# Nanobody design against a DUF5681 domain-containing protein

The target is a DUF5681 domain-containing protein from Rhodobacterales, possibly a single domain of it: MYRSGVLVGIPRAERFAIHKLIVAERRHGGPDQAKARKDRAQAAFLISILAKDRPDDLAEAFEDALSRGPRLRERLEATLARMPESAEGLRGLM

The starting nanobody, numbered sequentially along the chain: QVQLQESGGGLVQAGGSLRLSCAVSGSTFGINIMGWYRQAPGKQREFVASITSAGTAAYRDSVKGRFTISRDNAKNTVYLQMNSLKPEDTAVYYCNAFRLWNGGRLVLEDYWGQGTQVTVSS

Co-folded model of the target and the binder:
């Protein structure tokens, strides 16, 4: 049985996950493809854990980001479109 | 509810082409990401392609340059044009729709079609 204790000591992990989604989009198509893949993997891991441990905080951070305007919304949608395994993790919020 | 109906699958020789269609009906508001996944017997379902409502597309590396996803928002239909097909592309192809939010709330709802068989003979 695996535990989610890895989040202990990571303040604002939900904001960090959103940040990684945004940074991954900025890096897509540029010279840092390996970093973009790393950012997506980090976001996917955090989202899968936070959906379990702190679902209300994750949802609030996501909704705050989504409400800031259509450009940020489109960027988040674009990076999530590239993250099939992360989409699996996000499904757990509901 | 959201319903997805795939069509366009079939048998084709290696090097050939097929075009898959996925008609989306029901409560389509807030569906932000649509895509195609595939599953061969005995294997895990794998990502093939996705597209946002704004038209941003993403692809599995092994299909880039051969497959093209497109979306007709007026018809609520997503397409996968598959060119230069290889035997390893043989699988059941599933359409996927992902509703990200509704009415300012995060909903993260995931809908799947029934699948359409694609068989590529060598």

All structures and binding effects described here come from computation, not from measurement.

1. With N32Y in CDR1 and G104M in CDR3, the modelled interaction gets much stronger, and this variant becomes the baseline. N32 had a hydrogen bond to target E77 and G104 grazed target E63, yet neither new side chain makes a lasting contact. The nanobody shifts: its framework Y37 gains a hydrogen bond to the backbone of target A81, F47 moves from target P84 to H28 and R82, and I33 leaves target L80 and A81. The gain may come from this repositioning, but neither swap can be credited alone.

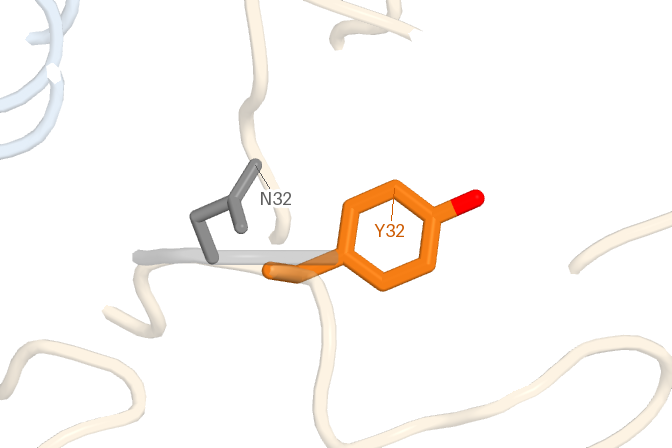
N32Y is shown with the old binder laid onto the new pose, old side chain gray and new orange; target residues, blue in close-ups, are too distant to draw. These views use one predicted model apiece and draw its polar contacts as dashes; only those that persist from model to model count as bonds in the text.

2. The CDR3 swaps L100H and L108M are predicted to be severely damaging. In the baseline, L100 rests against target L66, E77 and L80, with a backbone hydrogen bond to E77, while L108 meets target A87, R91 and M94. The variant cannot be placed reliably. A polar histidine may suit the target's leucines poorly, though the flexible methionine could contribute.

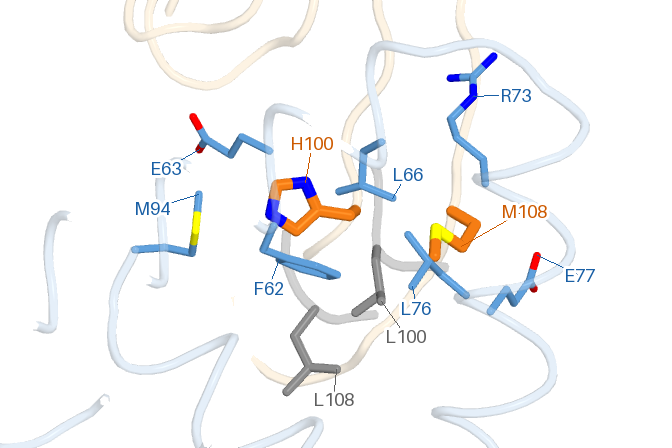
L100H and L108M are shown with target F62, E63, L66, R73, L76, E77 and M94.

3. Combining T52K in CDR2 with W101N in CDR3 gives a far poorer predicted binder. T52 had contacted target E74, and W101 had spread across target E63, L66, S67 and R73. No dependable complex emerges. Asparagine offers much less surface than tryptophan, and lysine may fit badly despite the nearby negative charge, but the effects cannot be separated.

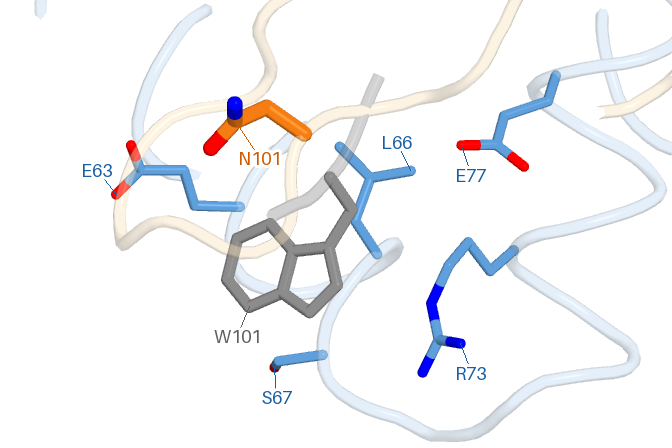
W101N is laid onto the baseline pose beside target E63, L66, S67, R73 and E77.

4. F29S in CDR1 and F98N in CDR3 are expected to reduce affinity sharply. F29 has no persistent contact with the target, whereas F98 lies against target E77, L80, A81 and A87. With the variant's binding mode uncertain, the likeliest explanation is the loss of a ring from this mostly nonpolar patch, although F29S could also disturb its own loop.

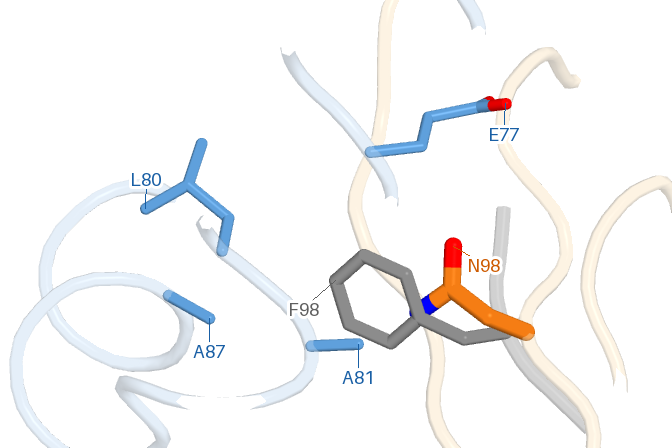
F98N is overlaid on the baseline pose with target E77, L80, A81 and A87.

5. When A54S in CDR2 accompanies F98E, the modelled interface deteriorates badly, leaving no credible arrangement. A54 only brushes target E74, so suspicion again falls on binder position 98. Glutamate there would bring a charge against target L80 and A81, close to the like charge of target E77.

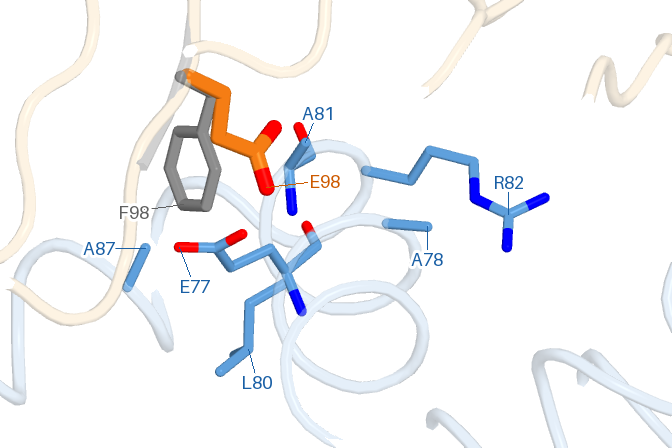
F98E is laid onto the baseline pose among target E77, A78, L80, A81, R82 and A87.

6. A54G and the CDR3 swap L106Y make the modelled interaction much weaker. L106 sits among target F62, E63, L93 and M94, and its backbone hydrogen-bonds to E63. The variant's own contacts are uncertain. Tyrosine's hydroxyl may be costly to bury in this largely hydrophobic pocket, while glycine may loosen CDR2.

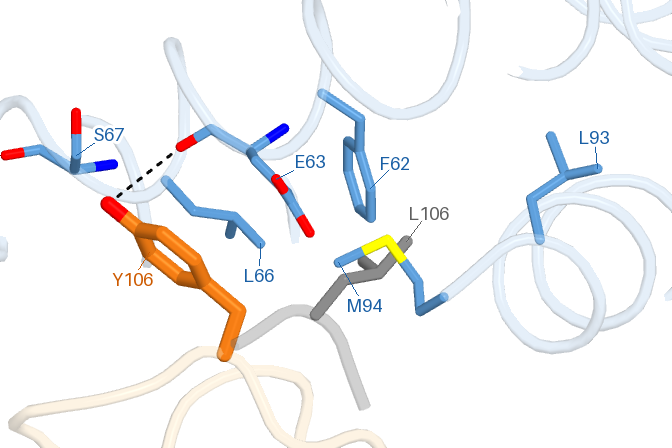
L106Y is shown with target F62, E63, L66, S67, L93 and M94.

7. The pair W101L and L106K is predicted to be tolerated, with no clear change, and the baseline stays. Both positions give up their broad contacts: L101 merely skims target L66 and R73, and K106 hardly reaches target L93. The nanobody shifts, bringing Y37 onto target P84 and F47 onto target A81. The backbone hydrogen bond of binder Y59 moves from target H28 to R82, and S53 loses its bond to target E74. The new contacts may offset the losses, so neither W101 nor a hydrophobic residue at 106 looks indispensable in every pose.

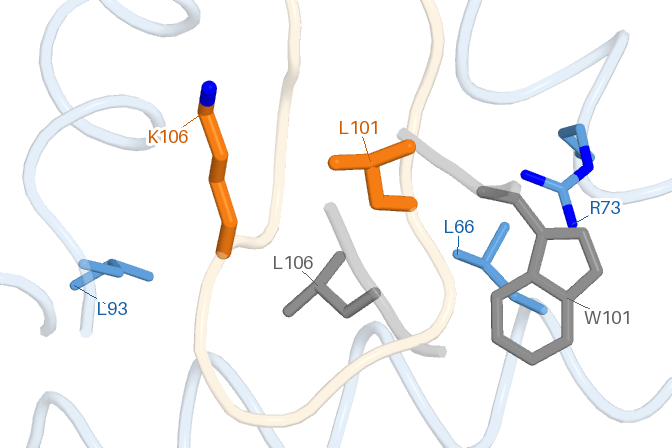
L106K and W101L are shown near target L66, R73 and L93, with the old binder laid onto the new pose.

8. A variant carrying F98L and L106G is a much poorer predicted binder. It replaces the ring that lay on target L80 and A81 and deletes the side chain that reached target F62, L93 and M94. No trustworthy placement results, plausibly because two hydrophobic contacts shrink at once and glycine makes CDR3 more flexible.

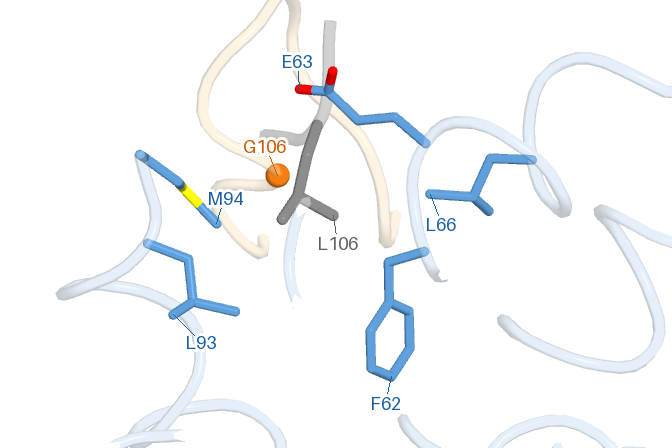
L106G is overlaid on the baseline pose with target F62, E63, L66, L93 and M94.

9. R105E and L108F, both in CDR3, are expected to reduce affinity greatly. R105 lies at the fringe of target E63, so reversing its charge could turn attraction into repulsion. Phenylalanine may also fit less well than leucine against target A87, R91 and M94. The modelled complex is too uncertain to distinguish these explanations.

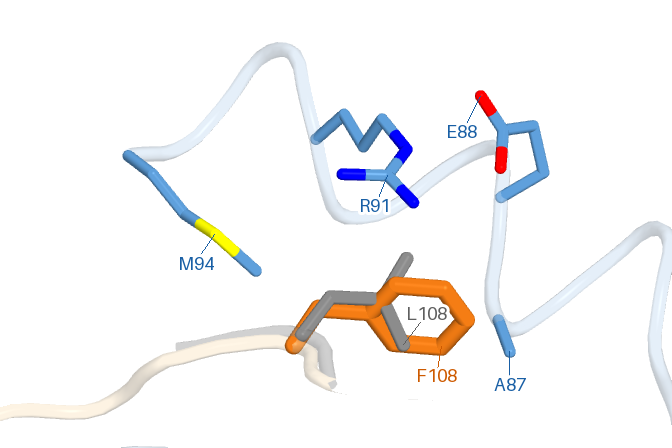
L108F is laid onto the baseline pose beside target A87, E88, R91 and M94.

10. With F98Y and L106Y together, the modelled interface deteriorates sharply and has no well-defined geometry. Each swap brings a hydroxyl to a mostly nonpolar site, around target L80 and A81 for the first and target F62 and L93 for the second. L106Y has now accompanied large losses with different partners, which casts doubt on it without isolating it.

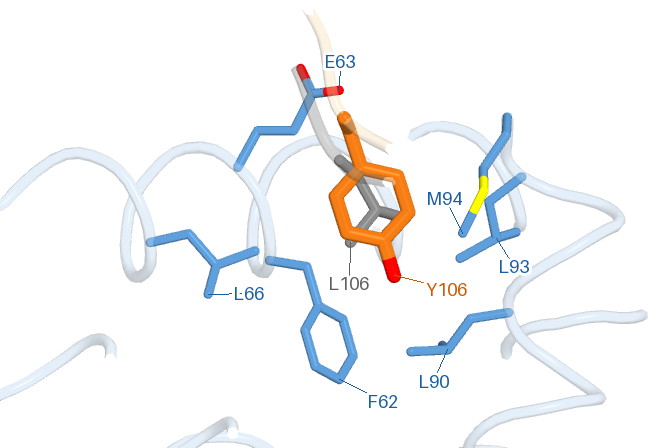
L106Y is overlaid on the baseline pose among target F62, E63, L66, L90, L93 and M94.

11. Pairing F98Y with L100P is predicted to be highly damaging. Both original residues contact target E77 and L80, and L100 also bonds to E77 through its backbone. The variant finds no convincing position on the target. Proline lacks an amide hydrogen and restricts the backbone, so it could disrupt that bond or reshape CDR3, though the tyrosine may share responsibility.

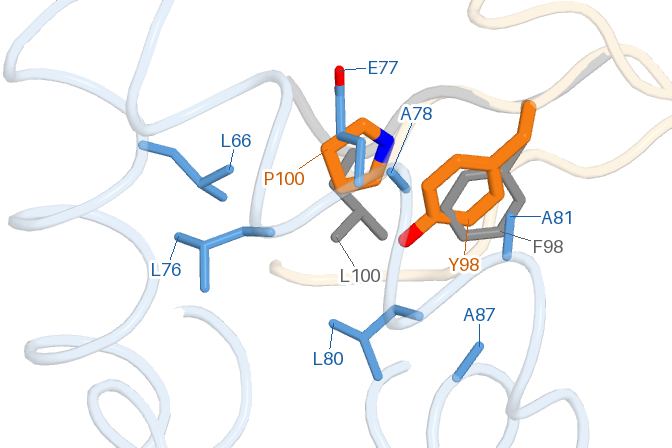
F98Y and L100P are laid onto the baseline pose with target L66, L76, E77, A78, L80, A81 and A87.

12. I33V in CDR1 and L106F are expected to enhance affinity, and both pass into the new baseline. F106 keeps leucine's contacts and its backbone bond to target E63, and also reaches target A59, L66 and L90. V33 stays on target E77 but releases A78. Elsewhere, binder Y37 gains target P84, and T56 and Y59 form hydrogen bonds to target E74 and R82, respectively. Binder F47, S53 and L100 lose their respective contacts with target H28, E74 and L80. Fuller occupation of the pocket between the target's helices is a plausible cause of the gain, although I33V may contribute.

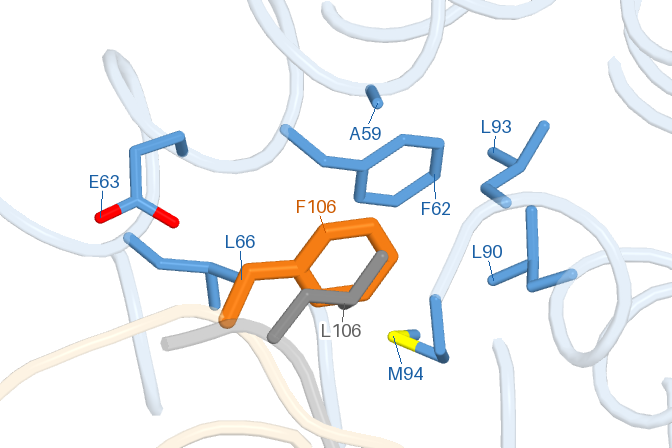
L106F is shown among target A59, F62, E63, L66, L90, L93 and M94.

13. After the CDR3 swaps F106I and D110E, the modelled interaction gets far weaker. I106 retains target F62, E63, L66 and M94 but loses A59, L90, L93 and the backbone bond to E63. D110 had been near the like charge of target E88, while E110 makes no stable contact. Binder L108 gains a backbone bond to target R91, but Y37 leaves target P84 and Y59 loses its bond to target R82. The smaller, branched isoleucine probably underfills the pocket.

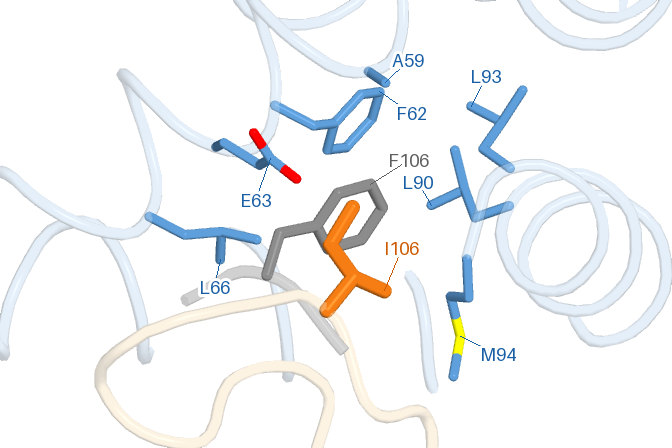
F106I is shown with target A59, F62, E63, L66, L90, L93 and M94.

14. T52S and L108V leave predicted affinity about the same and are not carried forward. S52 keeps threonine's hydrogen bond to target E74, consistent with their shared hydroxyl. V108 stays on target R91 and trades A87 for L90 and M94. Binder D110 gains a backbone bond to target R91, while F98 loses target A81 and F106 loses target L90. These exchanges appear to balance.

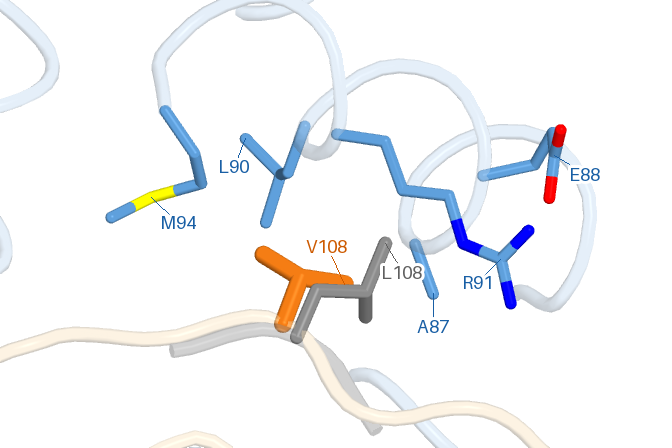
L108V is shown beside target A87, E88, L90, R91 and M94.

15. S50I in CDR2 together with L108W yields a poorer predicted binder. S50 had only grazed target A81, whereas I50 lies against it and A78. W108 keeps target R91, leaves A87 and reaches L80, S86 and L90, and binder L100 gains target L76. However, F98 loses target A87, F106 loses target L90, and framework D61 loses its salt bridge to target R37. The larger side chains seem to make their contacts at the expense of existing ones.

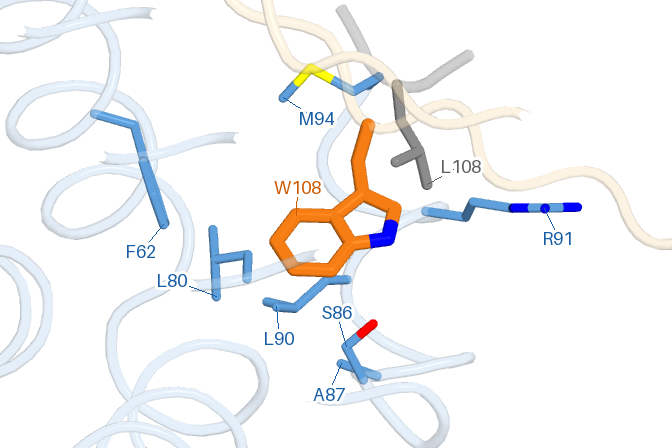
L108W is shown with target F62, L80, S86, A87, L90, R91 and M94.

16. Introducing V33W and F106H is predicted to be severely damaging. V33 had rested on target E77, and F106 had filled the pocket around target F62, L66 and L93. No reliable complex is obtained. Histidine is smaller and more polar than phenylalanine and may suit that pocket poorly, while tryptophan may crowd the helix bearing target E77.

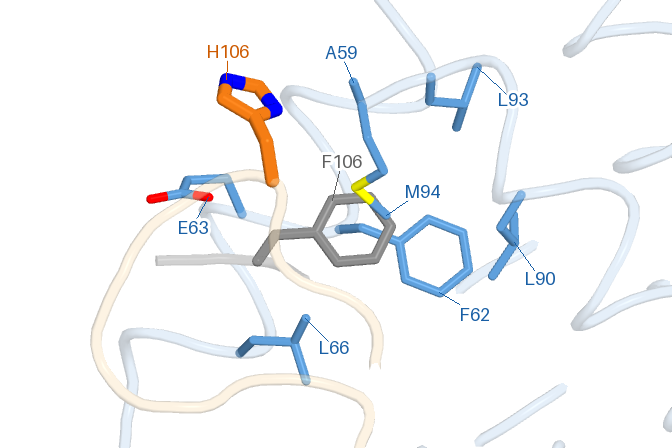
F106H is laid onto the baseline pose among target A59, F62, E63, L66, L90, L93 and M94.

The best design is variant 12, a far better predicted binder than the start, with a confidently modelled interface. It carries N32Y, I33V, G104M and L106F: QVQLQESGGGLVQAGGSLRLSCAVSGSTFGIYVMGWYRQAPGKQREFVASITSAGTAAYRDSVKGRFTISRDNAKNTVYLQMNSLKPEDTAVYYCNAFRLWNGMRFVLEDYWGQGTQVTVSS

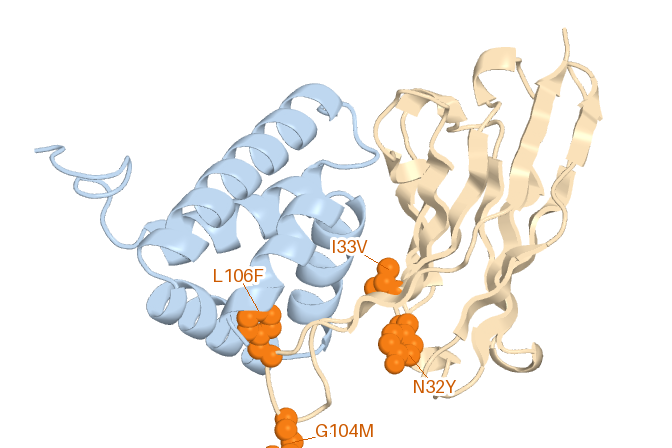
The final complex shows the target in pale blue and the binder in pale orange, with side chains that differ from the start as orange spheres.

Against this target, the predictions favor a hydrophobic CDR3 laid across the helices. At binder position 106 they favor phenylalanine, which fills the pocket lined by target A59, F62, L66, L90, L93 and M94 while its backbone bonds to target E63. They also favor keeping F98 against target L80, A81 and A87, and L100 against target L66 and E77. W101 covers target L66, S67 and R73, although it can be replaced alongside L106K in a shifted pose. Position 108 suits a modest aliphatic residue, leucine or valine, near target R91.

Around this core, the favored design has a small nonpolar residue at 33 and hydroxyl side chains at 52 and 56 to bond with target E74. Binder Y37, F47 and Y59 engage the stretch from target A81 to P84, and D61 pairs with target R37, so the framework is part of the interface too. Y32 and M104 are worth keeping together, even though their predicted benefit appears indirect.

The predictions argue against polar or smaller residues at 98, histidine or proline at 100, aromatic residues or methionine at 108, and tyrosine, histidine, isoleucine or glycine at 106. Each of these cautions rests on paired swaps, so the role of any single residue remains an inference.